Target, histidinol-phosphatase: MLANYHTHTIRCKHAAGSEREYIEAAIKKGYKILGFSDHVPQPYPEGFVSGIRMDMSELEDYTSTLVSLREEYKDKIQILIGYEVEYSHRFFDRLMDELRKFPLDYMILGQHFAPNEVDGFYVGAPTNDEDKLKAYVDLAIEGMETGLFTYLCHPDLMNYTGDEEKYLKHMRRIVEASIELDFPLELNVYGFIDGRHYPSDRFFKMASEMGAKFVIGCDAHDPRVLINPEDVPEFNEFLKRNKIEYGDNIVDIIRP

Starting nanobody, numbered sequentially: EVQLVESGGGVVQPGGSLRLSCAASGFPINKYRMSWVRQAPGKGPEWVSWILARGGLTFYADSVKGRFTISRDNSKNTLYLQMNSLRPEDTALYYCARDLRDDFMRYPEYSSQGTLVTVSS

Predicted complex (target, then binder):
């Protein structure tokens, strides 16, 4: 594959490696495009400190560092400056006002909480609560409908353990929105190689049968996770049994 | 039933080596993130090494990097930790774990009882 748009930095407090180390690893793997998409800082209330994202005060340093590296490496690889972004009713408009002050090439939609990190629940936690499943699906679709995101990260992060018929009923709505909006769905490499509940056969079999578009996202929290999925035989088996094709993995980015 | 049974602990002099083994039953070891955790007297747990379910990527705490090597043998369903150039500060109870991990939290789903490693002259 020639592109990856899902790459974190040490600024998110749970990744390793410098931006330069990620770029060198991507070049070694034959990538033509590397997008940086760390967890976006959020304009949270005073007194709330997220353990998984940089502070809003780091935005200038984040973007200027990547702009400098983009110039340095311009003859070797295209570097895109972006974020993995939570959509939320409470914070999104203020967030966009702040992000637009700095260089910004793209955003990918990573819905880890519903309705948000401050007031809500982590969607990756196991649950049989259908209301939580519906809340995730509603919020993800609202984010997709903004027209500001390039694709949906790990759409099956939602860890619903209840009735599979209910799971598919609600999650089908994400796939329908994806098809209507021409909005790619991410196959998450790190989730696969880490043995997480995503990517899952139950979601991707349905999405493929319905005719959704797919993108591979490394979700790299270490430069060594910037891999070619073909180098992981079990991942190729997953793609084959779900009849998934991704080509060169280059997608049309949306400038927010 | 998920079980993890470790062995290979003991007393060793500084600069010595030990190899820990963790035999798994009830699940295939190559389908989960597996880790070695140590707990020194009076300290909290430290994840010293882990191996991802697929692709063979291995990770090490800075305190052990270059000295410890995690591996697994899928035919024996067994996880290993090769510990070289041991130091007194490596003295701890060592146990293996099958982690339930996401981007935000680390905690074991299942763990072994532990084997004591003592490094002293």
């Amino acid at each position: 594959m020639l592109a990856n748009y899902h790459t974190h930095t040490i600024r998110c407090k749970h990744a390793a490696g410098s931006e330069r180390e990620y770029i060198e690893a991507a070049i070694k793997k034959g990538y033509k495009i590397l997008g940086f998409s760390d967890h976006v800082p959020q304009p949270y209330p005073e007194g709330f400190v997220s353990g998984i994202r940089m502070d809003m005060s780091e935005l200038e340093d984040y973007t200027s560092t990547l702009v400098s590296l983009r110039e340095e490496y311009k003859d070797k690889i295209q570097i895109l400056i972006g974020y993995e972004v939570e959509y939320s009713h409470r914070f999104f408009d203020r967030l966009m006002d702040e992000l637009r002050k700095f260089p910004l090439d793209y955003m990918i939609l990573g819905q880890h909480f519903a309705p948000n990190e401050v007031d809500g629940f982590y969607v990756g936690a196991p649950t049989n609560d259908e209301d939580k499943l519906k809340a995730y699906v509603d919020l993800a679709i609202e984010g997709m409908e903004t027209g500001l995101f390039t694709y949906l990260c790990h759409p099956d992060l939602m860890n619903y353990t209840g009735d599979e018929e209910k799971y598919l009923k609600h999650m089908r709505r994400i796939v329908e929105a994806s098809i209507e909006l021409d909005f790619p769905l991410e196959l998450n490499v790190y989730g696969f190689i880490d043995g997480r509940h995503y990517p899952s056969d139950r979601f991707f079999k349905m999405a493929s049968e319905m005719g959704a578009k797919f993108v591979i996202g490394c979700d790299a929290h270490d430069p060594r996770v910037l891999i070619n999925p073909e180098d992981v035989p079990e991942f190729n088996e997953f793609l084959k049994r779900n009849k998934i094709e991704y080509g060169d993995n280059i997608v049309d980015i949306i400038r927010p | 039933e998920v079980q993890l049974v470790e062995s290979g602990g003991g007393v060793v002099q500084p600069g010595g080596s030990l190899r820990l083994s963790c035999a798994a039953s009830g699940f295939p070891i190559n389908k989960y993130r597996m880790s070695w955790v140590r707990q020194a007297p009076g300290k909290g747990p430290e994840w010293v090494s882990w191996i991802l379910a697929r692709g063979g990527l291995t990770f090490y705490a800075d305190s052990v990097k270059g000295r410890f090597t995690i591996s697994r043998d899928n035919s024996k369903n067994t996880l290993y930790l090769q510990m070289n150039s041991l130091r007194p500060e490596d003295t701890a109870l060592y146990y293996c774990a099958r982690d339930l991990r996401d981007d935000f939290m680390r905690y074991p789903e299942y763990s072994s009882q532990g084997t004591l490693v003592t490094v002293s002259s």

None of these binders has been made or tested, so all structures and binding effects are predictions.

## Mutant 1: L57Q and D103N

Do L57Q and D103N reduce binding to the target?

Result: Yes, predicted binding falls sharply. In the starting binder, L57 in CDR2 rests against target R224, and D103 in CDR3 forms a salt bridge with target R196. The mutant cannot be placed reliably, and neither mutation can be blamed alone.

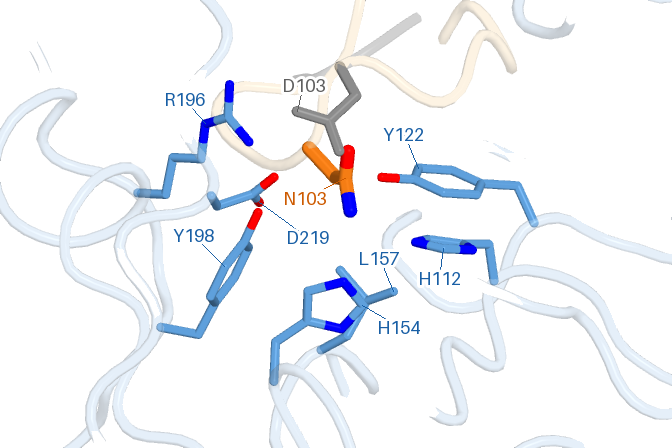
D103N near target R196 and D219, with the old side chain gray, the new one orange and target residues blue. These views use one predicted model apiece and draw its polar contacts as dashes; the discussion ignores those that don't recur across predictions.

## Mutant 2: R54Y

Following R54Y, how does the binder compare with the parent sequence?

Result: It is predicted to bind far better, and becomes the parent sequence. This CDR2 position loses a hydrogen bond to the backbone of target F192, but keeps its packing against the target's helical F192, I193 and E234 and its backbone bond to I193. An aromatic ring probably suits this largely hydrophobic patch better than a flexible, charged arginine.

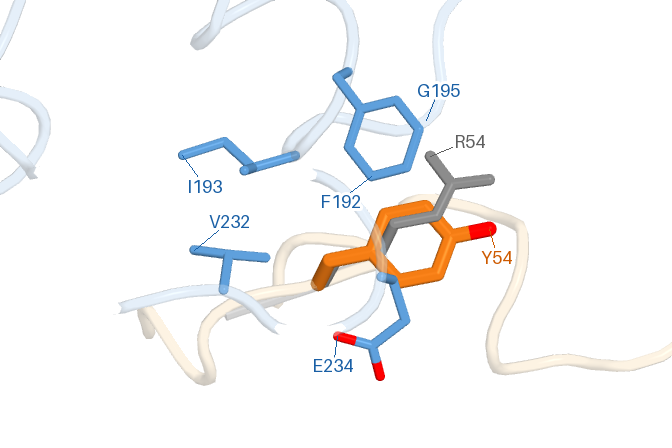
R54Y beside target F192, I193 and E234.

## Mutant 3: F59M and D102E

Are F59M and D102E expected to increase affinity?

Result: No, a decrease is expected. Binder F59 lies against target D222, whereas methionine only grazes D222 and R224. Binder position 102 contacts target Y122 either way. Looser packing at 59 may be responsible, though the mutations are not separated.

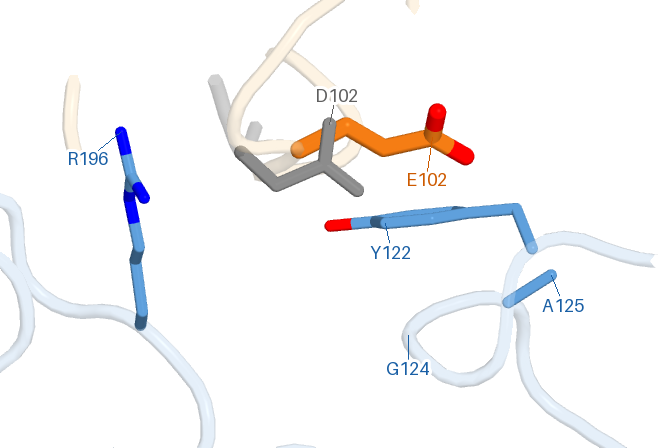
D102E near target Y122 and R196.

## Mutant 4: L57Y and F59M

Do L57Y and F59M strengthen or weaken the complex?

Result: They greatly weaken the modelled complex. Binder position 57 shifts from target R224 to I193, while 59 leaves target D222 for R224. Both mutants containing F59M fare worse, but each carries a second mutation.

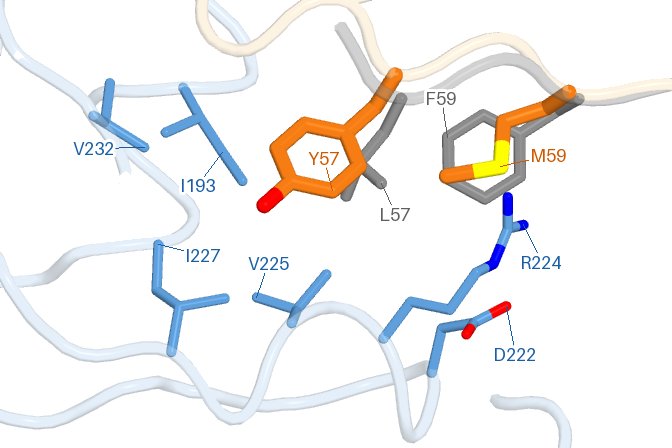
L57Y and F59M near target I193, D222 and R224.

## Mutant 5: D102Y

Does D102Y reduce binding to the target?

Result: No, predicted binding holds, and the parent sequence stays. Tyrosine keeps the aspartate's contact with target Y122 and also reaches the target's loop residues G124 and H197. The wider contact brings no evident benefit.

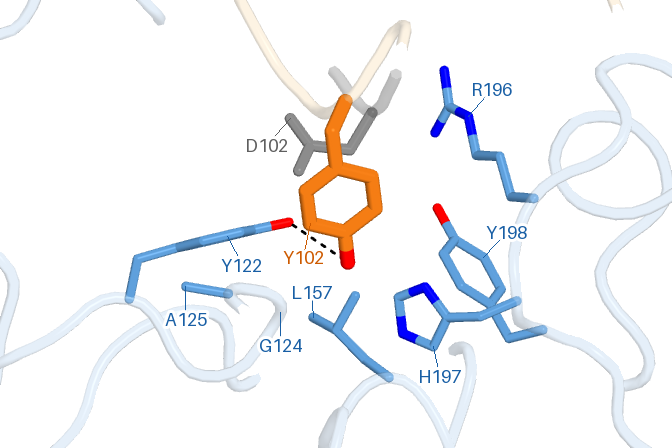
D102Y with target Y122, G124 and H197.

## Mutant 6: F104D

With F104D, how does binding compare with that of the parent sequence?

Result: It is predicted to be worse. Binder F104 nestles among H39, I52, H112, F113 and Y122 in the target's loops, while aspartate makes no lasting contact. A small, charged side chain seems a poor substitute in these mostly aromatic surroundings.

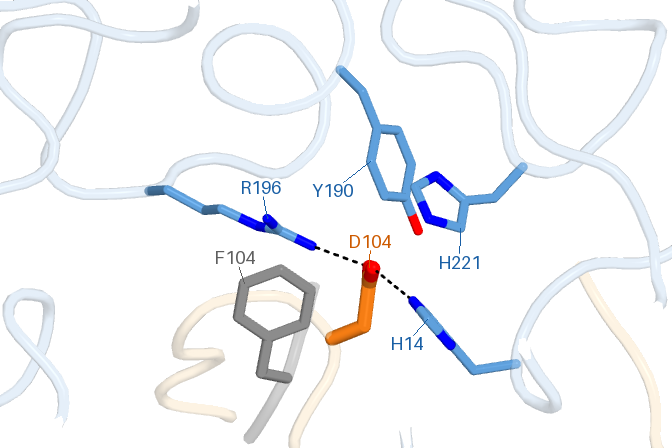
F104D near target H14, Y190, R196 and H221, with the old binder superimposed on the new pose.

## Mutant 7: R101E and D103I

Are R101E and D103I expected to raise affinity?

Result: No, it is expected to drop. Binder R101 only brushes target D194 and R196; glutamate pairs with R196 but sits near the like charge of D194. Binder I103 trades the aspartate's salt bridge to R196 for packing against target I52, H112 and Y122, and binder F104 loses H112. Either charge repulsion or competition with F104 could contribute.

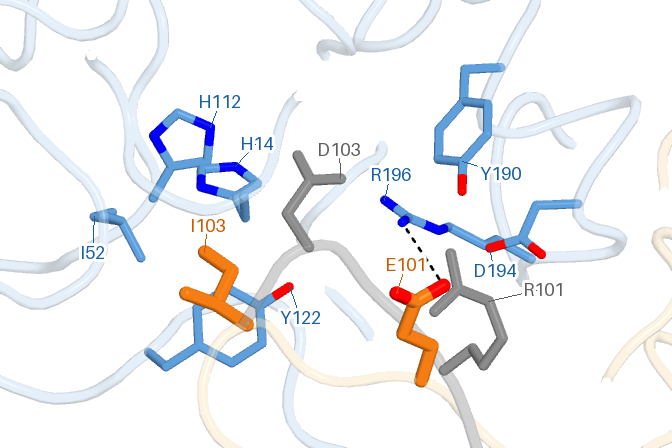
R101E and D103I near target I52, H112, Y122, D194 and R196.

## Mutant 8: A53N

Does A53N strengthen or weaken the complex?

Result: It is predicted to weaken it severely. The backbone-to-backbone hydrogen bond between binder A53 and target I193 gives way to a bond from asparagine to the backbone of target G195. Binder F104 also loses target F113, suggesting that the larger side chain disturbs how the binder sits.

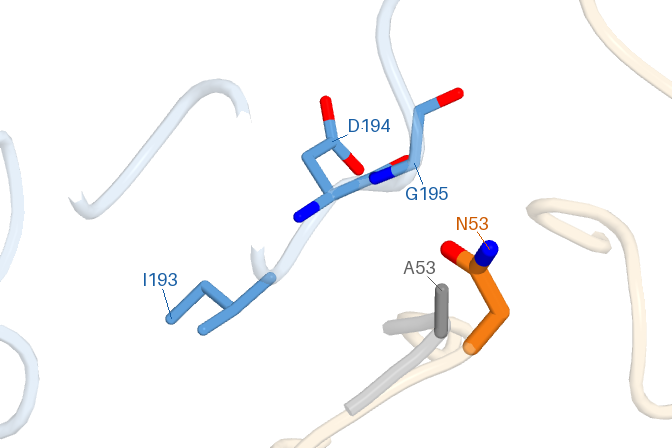
A53N beside target I193, D194 and G195.

## Mutant 9: L100Y

Does L100Y reduce binding to the target?

Result: No, it increases predicted binding and joins the parent sequence. Binder L100 has no stable contact, whereas tyrosine lies against target R196 and hydrogen-bonds to target H197. Further along CDR3, the R101 backbone bonds to R196 and D102 packs against it, while D103 exchanges its R196 salt bridge for a hydrogen bond to target H14. The gain may reflect this whole rearrangement.

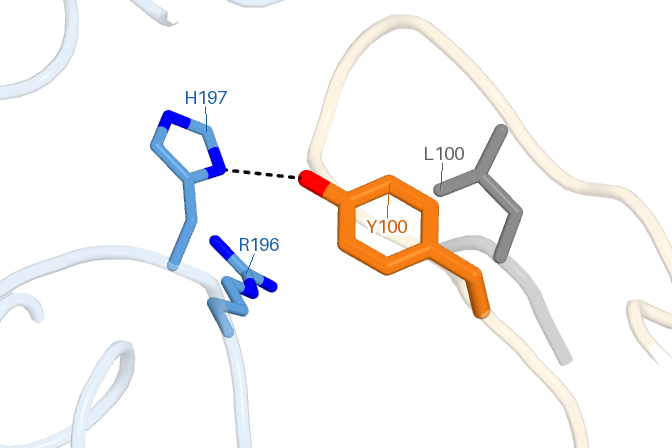
L100Y with target R196 and H197.

## Mutant 10: R33N

Following R33N, how does the binder compare with the parent sequence?

Result: It is predicted to bind far worse. R33, in the binder's CDR1, forms a salt bridge with target D194, which a short, neutral asparagine cannot reproduce. No reliable placement emerges for the mutant, suggesting that this charge pair anchors the binder.

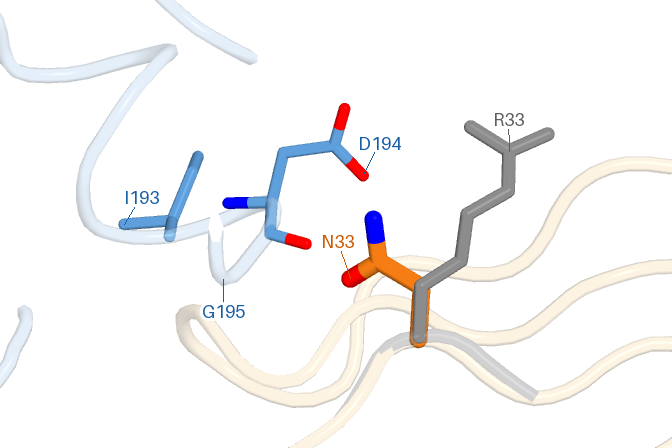
R33N near target I193, D194 and G195, with the mutant superimposed on the earlier pose.

## Mutant 11: L57E

Is L57E expected to increase affinity?

Result: No, a large decrease is expected. Leucine's packing against target R224 becomes a salt bridge, and binder F59 gains contact with R224 too. These contacts do not explain the loss, although stripping water from glutamate may cost more than the pairing returns.

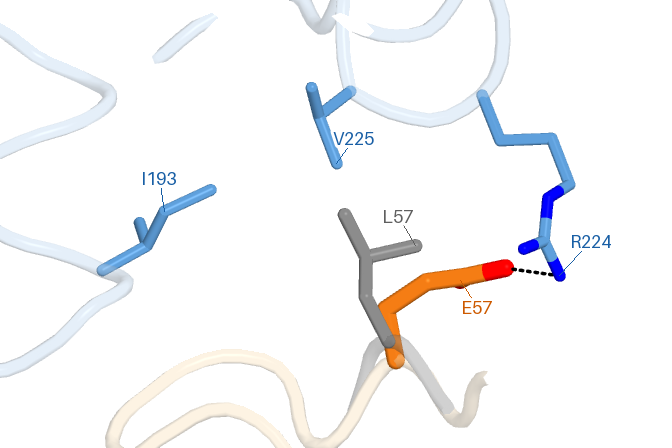
L57E near target I193, R224 and V225.

## Mutant 12: Y54F and P108I

Do Y54F and P108I strengthen or weaken the complex?

Result: They strengthen the modelled complex, and both are carried forward. Binder F54 lacks tyrosine's hydroxyl but retains its packing against target F192, I193 and E234, and the backbone bond to I193. Neither proline nor isoleucine at binder position 108 touches the target consistently. The contacts leave the gain unexplained, and either mutation could contribute.

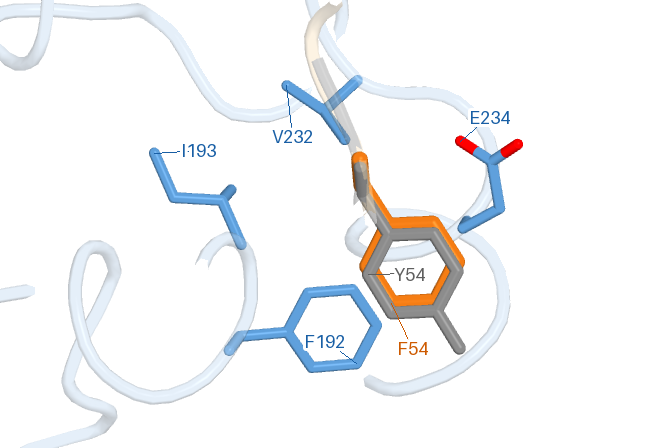
Y54F beside target F192, I193 and E234.

## Mutant 13: M105L

Does M105L reduce binding to the target?

Result: No, predicted binding is about the same, and the parent sequence keeps M105. Both hydrophobic side chains rest against the target's loop residues Y122 and A125. Binder D103 loses a hydrogen bond to target H221 without an apparent net cost.

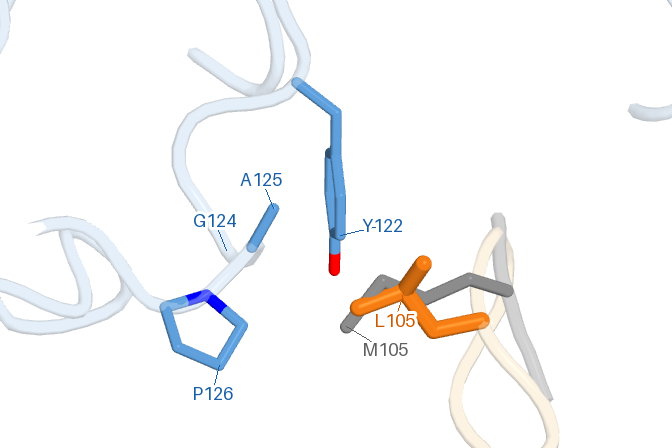
M105L with target Y122 and A125.

## Mutant 14: L52H and M105W

After L52H and M105W, how does binding compare with that of the parent sequence?

Result: It is predicted to be far worse. Like leucine, binder H52 contacts target Y190, I193 and D194, while binder W105 keeps target Y122 and A125 and adds P126. The contacts reveal no cause; histidine's polarity or tryptophan's bulk may fit poorly.

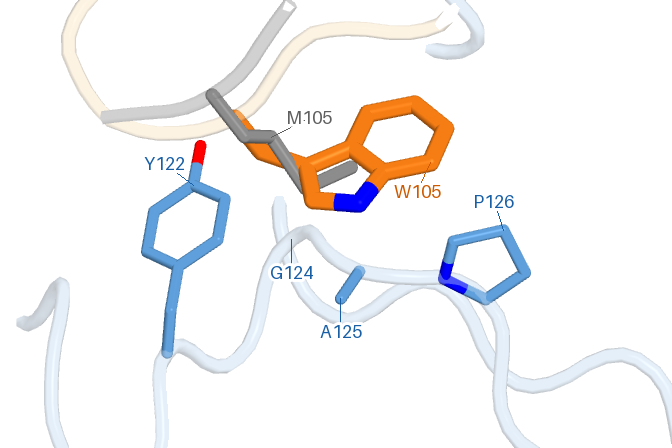
M105W with target Y122, A125 and P126.

## What the target wants

The best design carries R54F, L100Y and P108I, and is predicted to bind far better than the starting nanobody: EVQLVESGGGVVQPGGSLRLSCAASGFPINKYRMSWVRQAPGKGPEWVSWILAFGGLTFYADSVKGRFTISRDNSKNTLYLQMNSLRPEDTALYYCARDYRDDFMRYIEYSSQGTLVTVSS

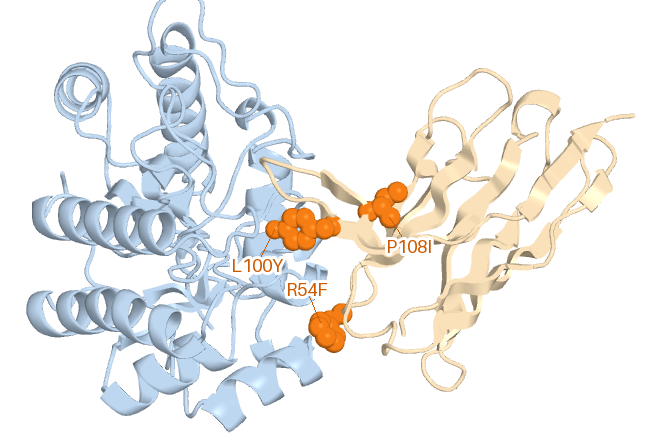
The final complex, with the target pale blue, the binder pale orange and the side chains changed by R54F, L100Y and P108I as orange spheres.

Along the target helix bearing F192, I193 and D194, the predictions favor a binder with arginine at 33 for the salt bridge, a small alanine at 53 for the backbone bond, and an aromatic ring at 54. Leucines at 52 and 57 supply further packing, although 52 is never varied alone.

Against the target's loops, they favor tyrosine at binder position 100 beside target R196, and phenylalanine at 104 among target I52, H112, F113 and Y122. Binder D103 hydrogen-bonds to target H14, H39 and H221 and seems worth keeping, though it is only replaced alongside other mutations. The binder tolerates tyrosine at 102 and leucine at 105.

The predictions disfavor acidic side chains at binder positions 57 and 104, and asparagine at 33 or 53. They also caution against judging a mutation by added contacts alone, since even a new salt bridge can accompany much weaker predicted binding.